A nanobody against a pentapeptide repeat protein from Microseira wollei

Target sequence: MLNNADLRNAQLDGVKLVIADLSNADLTHASWRKAKLMGAILRDSNLSGADLSYADLSDADLRNAKLVGAKLVGANLSAADLSGADLSGANLEGAELSDAKL

Starting nanobody: QVQLQESGGGLVAAGGSLRLSCAASGNTSSIYSMGWYRQAPGKERELVASIMSDGSTNYADSVKGRFTISRDNAKNTVYLAMASLKPEDTAVYYCAALVLYFGRGGGGIGLASNYWGQGTQVTVSS

Backbone model:
């Protein structure tokens, strides 16, 4: 269980955390490049400045997540729930957003 | 398409001030946020400040208390007031816009586009 975790600046490239509970986690400036986060629960998490490039976040629960300045280049956000999320300044070049909610 | 035109960069002594401007034109109704990034030599481009259409702002920790982002909604222009400049603020500053497109009913195809200005050099001499 990783809810409420402090993972600031963590190096987590390529990790597999499918359906993991990361709700309320502090993930600021963490590196998640190419991570497998399908269905992960990231509700109310802080991902500001995180690098999620090419990560698979399909079906993830990102409600109310803070993604300020996050790198989401090439990320898969298909069917992700981004309701209430703050995407200010995020880089979403090449991101897949089919069926995502905002 | 969104076009971004920056101005206001230059050379300034440490402790000085500059004001950057970025005018957006084109299809501006879908802009979700605008902001400023910077890229120093040998470093990755980083977010400096952002502002949403509702006026809410975010700042990088390194510039809090010294930089202020603001917006003139009538002109589709954002500004970055930079005070108490330090040599480590030396970088090319890029205006950026995030544009979001969603399909009807909130489902289906969603697209995001990031637009960048050409960059303006800010150099802070010691």
């Amino acid at each position: 269980m990783l809810n409420n975790a402090d993972l600031r600046n963590a190096q987590l490239d390529g990790v597999k955390l499918v359906i993991a509970d990361l709700s309320n986690a502090d993930l600021t400036h963490a590196s998640w490049r190419k991570a497998k986060l399908m269905g992960a629960i990231l509700r109310d998490s802080n991902l500001s400045g995180a690098d999620l490039s090419y990560a698979d976040l399909s079906d993830a629960d990102l409600r109310n997540a803070k993604l300020v300045g996050a790198k989401l280049v090439g990320a898969n956000l298909s069917a992700a729930d981004l309701s209430g999320a703050d995407l200010s300044g995020a880089n979403l070049e090449g991101a897949e957003l089919s069926d995502a909610k905002l | 398409q969104v076009q971004l035109q920056e101005s206001g960069g230059g050379l300034v002594a440490a402790g000085g001030s500059l004001r950057l401007s970025c005018a957006a034109s084109g299809n501006t109704s879908s802009i979700y946020s605008m902001g400023w990034y910077r890229q120093a030599p040998g470093k990755e481009r980083e977010l400096v400040a952002s502002i949403m259409s509702d006026g809410s702002t975010n700042y990088a920790d390194s510039v809090k208390g010294r930089f202020t982002i603001s917006r003139d909604n009538a002109k589709n222009t954002v500004y970055l007031a930079m005070a108490s400049l330090k040599p480590e603020d030396t970088a090319v500053y890029y205006c950026a816009a995030l544009v979001l497109y969603f399909g009807r009913g909130g489902g289906g195809i969603g697209l995001a586009s990031n637009y960048w200005g050409q960059g303006t050099q800010v150099t802070v001499s010691s």

The site lay in loops of the target, chiefly from A85 to L102, with V68, G69 and K71 alongside. The nanobody met it with all three CDR loops and several framework residues. Numbering runs sequentially along each chain, without an antibody scheme, and residues are the nanobody's unless assigned to the target. Every structure and binding outcome here was computed rather than measured.

Round 1. The edits were S to R at position 56 (CDR2) and G to Y at 108 (CDR3). S56 had no steady contact, while the G108 backbone hydrogen-bonded to target D99. Introduced into the starting sequence, the pair produced a predicted gain in binding and was carried forward. R56 grazed target D86, and Y108 traded the hydrogen bonds for packing against target D99 and K101. Nearby, G107 gained a backbone hydrogen bond with target L102, and I109 packed against target L97. A better-seated CDR3 may explain the gain.

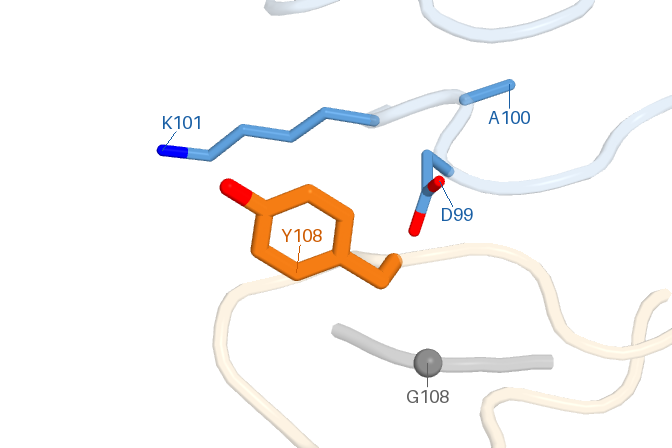
G to Y at 108 beside target D99, A100 and K101, with the old side chain gray, the new one orange and the target blue. Dashes in these pictures mark polar contacts in a single prediction; some don't hold up in repeat predictions, and the text doesn't count them.

Round 2. S became N at position 33 (CDR1), and S became T at 50 (CDR2). Both serines lay against target S88; S50 hydrogen-bonded to it, and S33 to the target G89 backbone. The variant was predicted to bind far worse and was dropped. No reliable pose emerged, perhaps because this close approach left little room for larger polar groups.

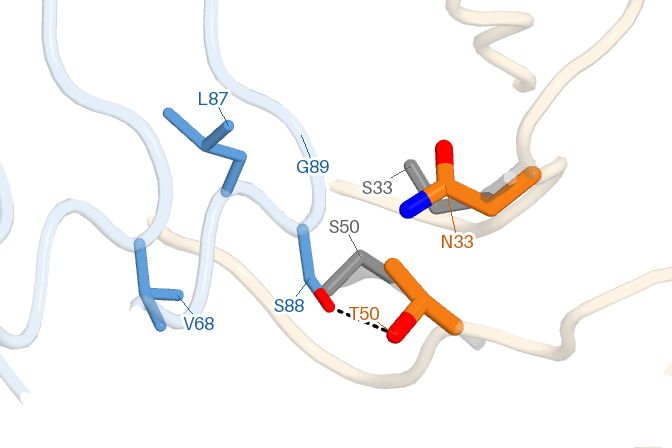
S to N at 33 and S to T at 50, near target S88 and G89.

Round 3. The CDR3 edits were L to Q at position 98 and G to S at 107. L98 packed against target L87 and L92, and G107 shared a backbone hydrogen bond with target L102. The predicted effect was strongly unfavorable, and the complex could not be modelled with confidence. Burying a polar amide among leucines was a plausible cost, although serine may also have constrained the loop.

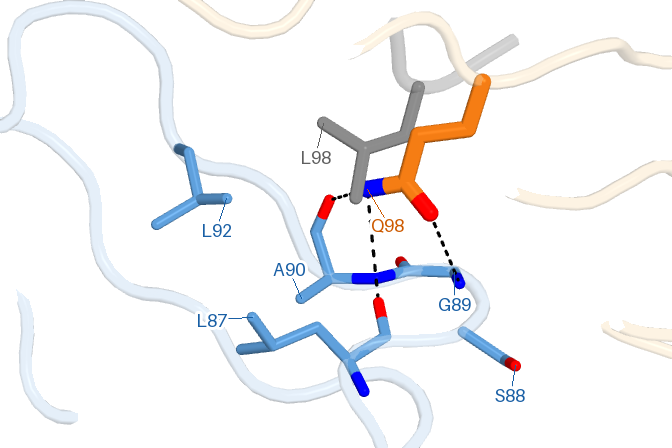
L to Q at 98, near target L87 and L92.

Round 4. This round changed R to S at position 56, G to V at 106, Y to L at 108 and A to P at 112. R56 and G106 brushed target D86 and K101, respectively; Y108 rested on target D99 and K101, and A112 on target L92. With these edits, the nanobody was expected to bind far less tightly. Its placement was uncertain, and valine and proline may have restricted the shape of CDR3.

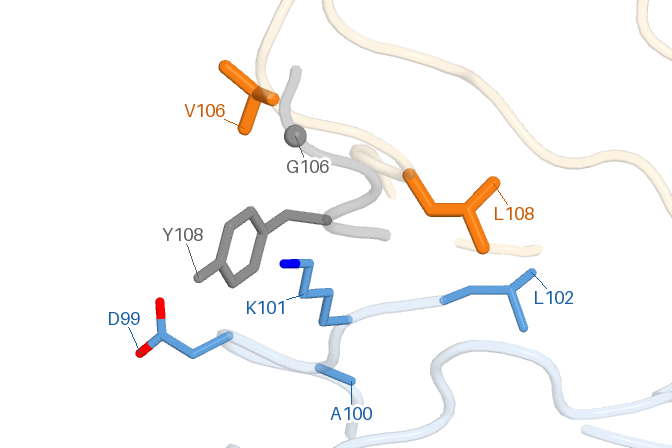
Y to L at 108 and G to V at 106, near target D99 and K101.

Round 5. In CDR1, Y became P at position 32 and S became T at 33. Y32 packed against target L87 and S88 and hydrogen-bonded to the target L87 backbone, while S33 engaged target S88 and G89. Introduced into the parent sequence, the edits produced a large predicted loss, with no dependable pose. Proline offered neither the reach nor the hydroxyl of tyrosine, a likely contributor.

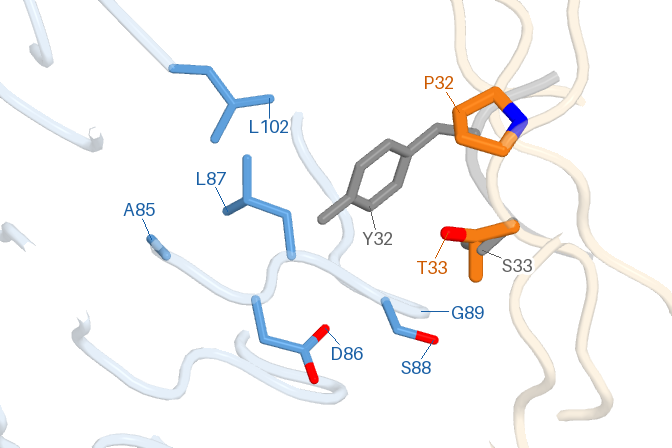
Y to P at 32 and S to T at 33, near target L87, S88 and G89.

Round 6. The edits were S to A at position 33, N to S at 58, L to V at 100 and F to M at 102. S33 bonded to target G89, N58 packed against target V68, L100 skimmed target L92 and L102, and F102 leaned on target L102. This variant was computed to bind far worse and was discarded. A33 still met target S88 but lost the hydrogen bond. V100 packed against target L102, whereas S58 and M102 made only glancing contacts. Several small losses probably added up.

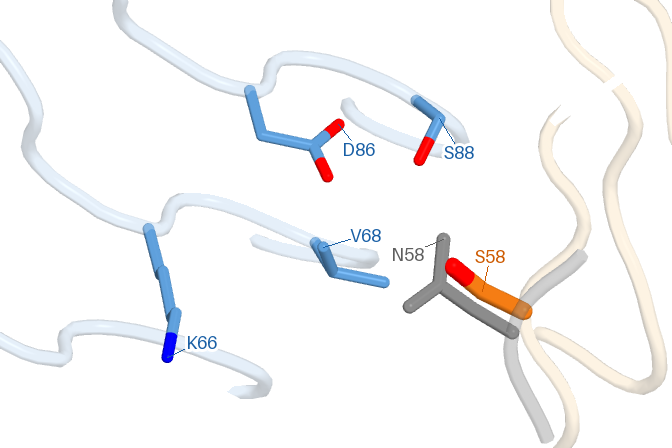
N to S at 58, near target V68, D86 and S88.

Round 7. Y became K at position 108, and I became M at 109. Y108 covered target D99 and K101; I109 packed against target L97 and L102 and shared a backbone hydrogen bond with target A100. The prediction was strongly unfavorable. K108 made a backbone hydrogen bond with target D99, and N58 gained a bond to target D86, but M109 had no steady contact and G107 lost its bond. This stretch of CDR3 appeared to have lost its anchorage.

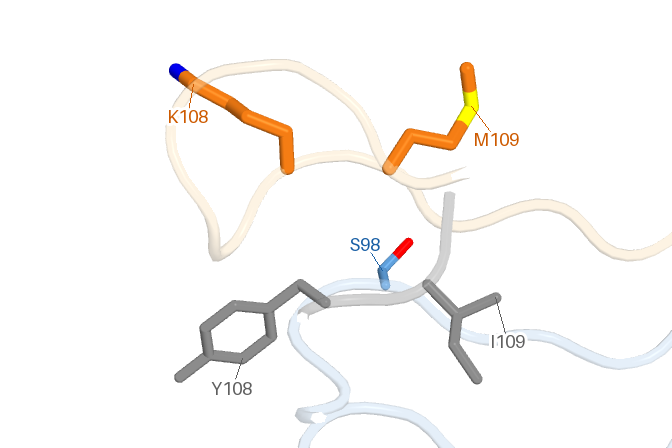
Y to K at 108 and I to M at 109, near target S98.

Round 8. The edits were Y to F at position 32, which had bonded to the target L87 backbone, and I to V at 109, which had nestled against target L97 and L102. With both, the nanobody was expected to bind far less tightly, and no convincing pose was found. Removing just a hydroxyl and one carbon may have weakened two separate anchors.

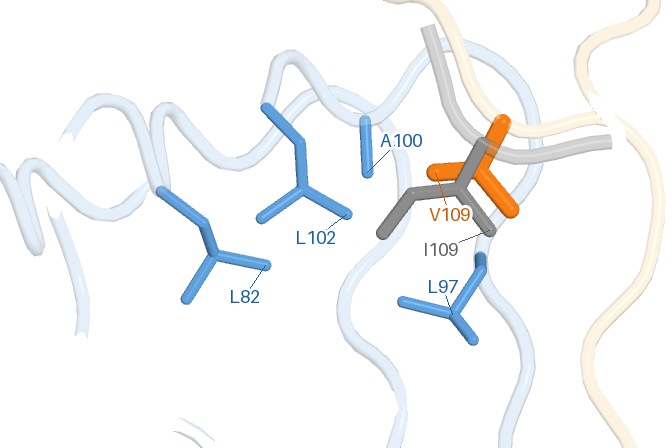
I to V at 109, near target L97, A100 and L102.

Round 9. This round changed Y to A at position 32, F to L at 102, Y to N at 108 and A to P at 112. The old residues touched, in order, target L87 and S88, L102, D99 and K101, and L92. Introduced into the parent sequence, the set produced a large predicted loss and no trustworthy pose. Stripping out three aromatic rings probably removed much packing surface.

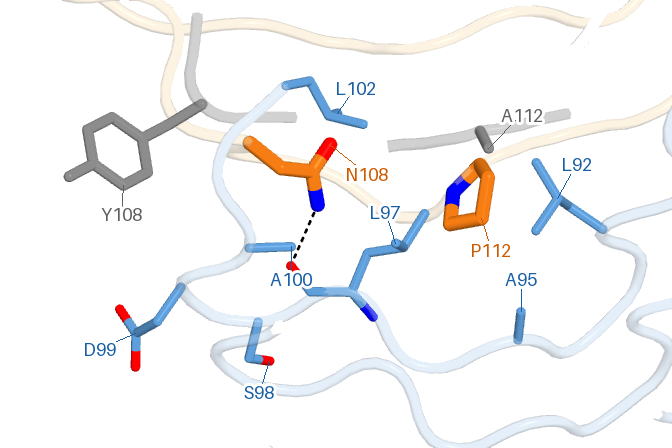
Y to N at 108 and A to P at 112, near target L92 and D99.

Round 10. The edits were T to I at position 28, M to N at 52, L to I at 100 and F to M at 102. T28 had no steady contact, M52 rested on target S88, L100 grazed target L92 and L102, and F102 packed against target L102. The variant was predicted to bind better and became the parent sequence. I100 and M102 both packed against target L102, N52 only brushed target S88, and I28 stayed clear. Y32 regained a bond to the target A85 backbone, while N114 lost one to target E93. A closer fit around target L102 may have helped, though M102 had also featured in the loss of round 6.

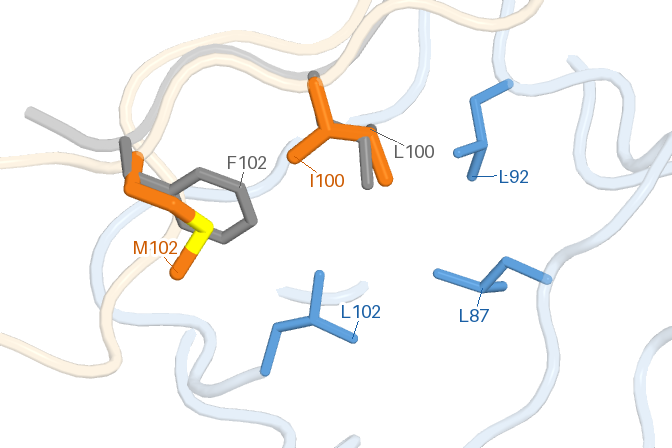
L to I at 100 and F to M at 102, near target L87, L92 and L102.

Round 11. Y became F at position 32, M became G at 102, I became G at 109 and N became D at 114. Y32 bonded to the backbone of target A85 and L87, and N114 to that of target A90 and L92; M102 and I109 flanked target L102. The computed effect was strongly unfavorable, leaving the pose unresolved. Glycine removed hydrophobic packing, and neither phenylalanine nor aspartate could donate a side-chain hydrogen bond; any of these might have contributed.

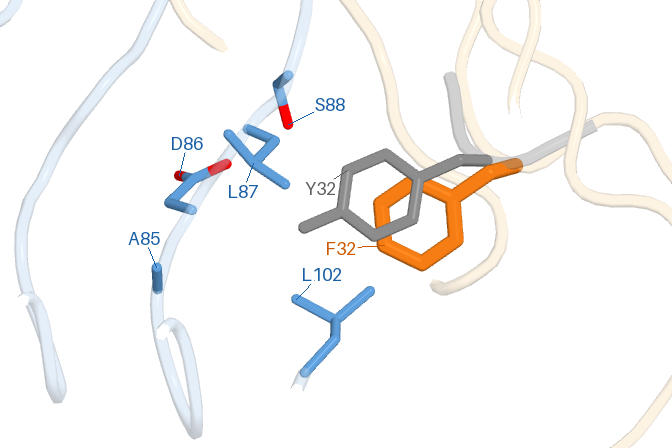
Y to F at 32, near target A85, L87 and S88.

Round 12. The edits were Y to G at position 108, I to G at 109, S to Y at 113 and N to R at 114. Y108 and I109 packed along target L97 to L102, S113 had no steady partner, and N114 fitted against target A90 to E93. With these edits, the nanobody was expected to bind far less tightly. No firm pose emerged, possibly because CDR3 lost packing in one place and became crowded in another.

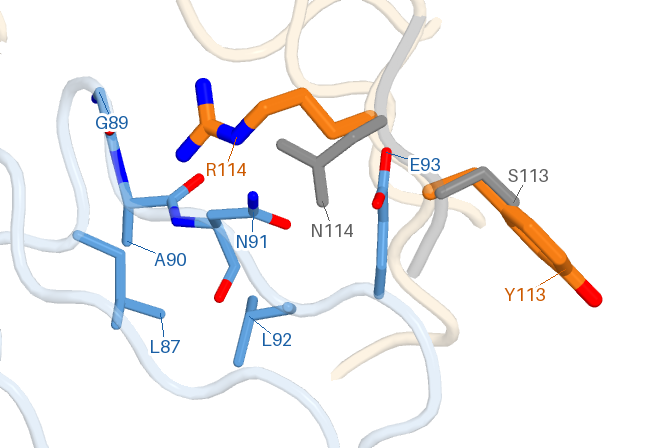
N to R at 114 and S to Y at 113, near target A90 to E93.

Round 13. Two of those edits recurred: Y to G at position 108, which had covered target D99 and K101, and N to R at 114, which had bonded to target A90 and L92. Introduced into the parent sequence, they produced a large predicted loss, again without a credible pose. Because the starting nanobody had docked with G108, suspicion fell on the long arginine, though it was not tested alone.

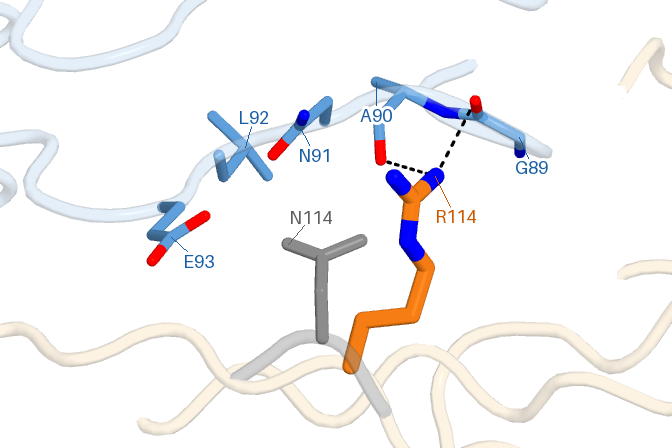
N to R at 114, near target A90, N91 and L92.

Round 14. R became I at position 56, where it had skimmed target D86, and Y became R at 108, where it had packed against target D99 and K101. The variant was predicted to bind worse and was set aside. I56 made no steady contact. R108 packed against target D99 and bonded to its backbone, but no longer covered target K101, whose like charge may have disfavored it.

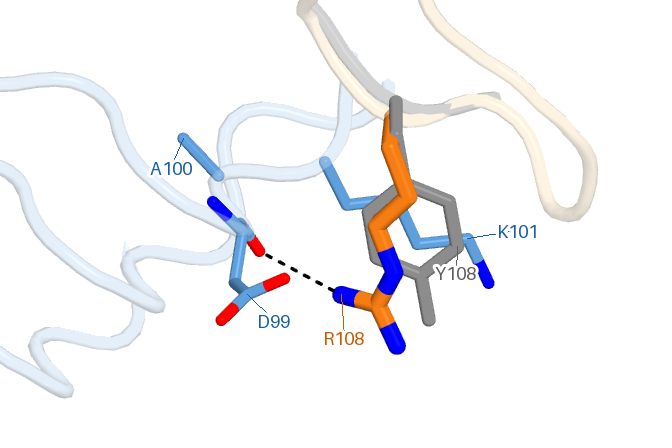
Y to R at 108, near target D99, A100 and K101.

Round 15. The edits were S to G at position 30 (CDR1) and L to R at 111 (CDR3), neither position having a steady target contact. The predicted effect was favorable, and the variant became the parent sequence. The new residues also lacked steady contacts, so direct interactions did not explain the gain.

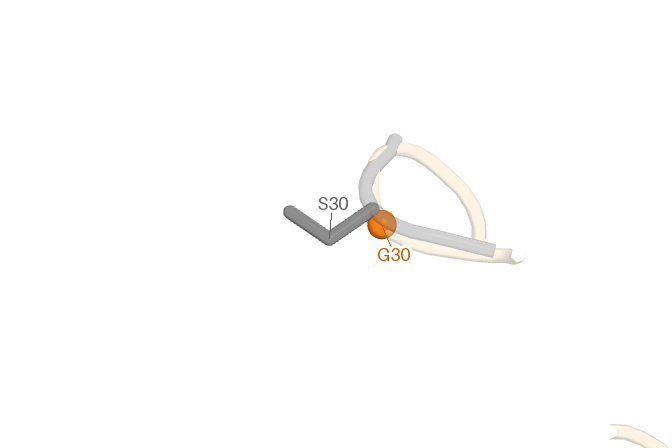
S to G at 30, with no target residue close enough to be drawn.

Round 16. G became E at position 107, and I became L at 109. Their backbones bonded to target L102 and A100, respectively, and I109 packed against target L97 and L102. With these edits, the nanobody was expected to bind less tightly, so the parent sequence stood. Yet those contacts survived, E107 added a salt bridge with target K101, and A112 gained packing against target L92. The contacts left the loss unexplained.

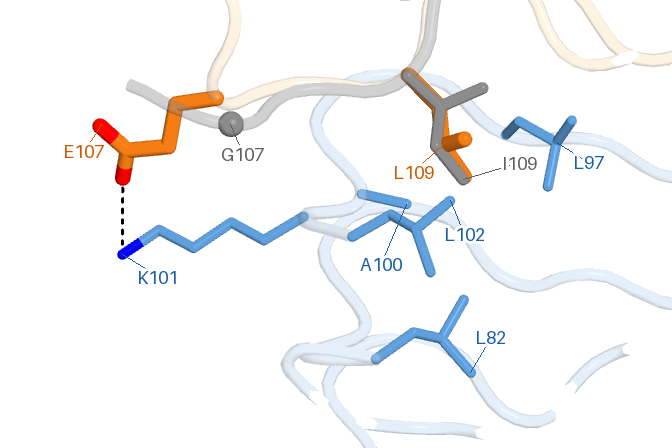
I to L at 109 and G to E at 107, near target L97, K101 and L102.

The best design was that of round 15, which carried the edits of rounds 1, 10 and 15. It was predicted to bind far better than the starting nanobody, with moderate confidence in the modelled interface.

Final nanobody: QVQLQESGGGLVAAGGSLRLSCAASGNISGIYSMGWYRQAPGKERELVASINSDGRTNYADSVKGRFTISRDNAKNTVYLAMASLKPEDTAVYYCAALVIYMGRGGGYIGRASNYWGQGTQVTVSS

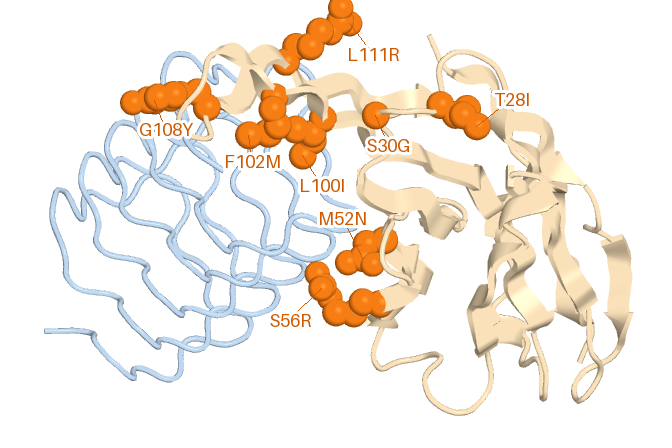
The final complex, with the target pale blue, the nanobody pale orange and side chains that differ from the start as orange spheres.

Since edits always came in groups, the preferences of single positions remained inferences. The predictions favored hydrophobic side chains against the target's leucines: L98 on target L87 and L92, I100 and M102 on target L102, and I109 on target L97 and L102. Beside these, they favored an aromatic ring at 108 over target D99 and K101, and glycine at 107, with the backbones of 107 and 109 bonded to the target.

The target's exposed backbone appeared to suit well-placed hydrogen-bond donors, namely Y32, S33, Y37 and N114, with a small serine at 50 beside target S88. L47 and N58 packed against target V68, and W116 bonded to target E93. Salt bridges completed the final model, joining E44 to target R33 and K71, R56 to target D86, and R104 to target D99.

The predictions disfavored variants that replaced Y32, S33, Y108, I109 or N114, even conservatively, as well as those with a polar residue at 98 or proline at 112. An added salt bridge did not ensure a predicted gain.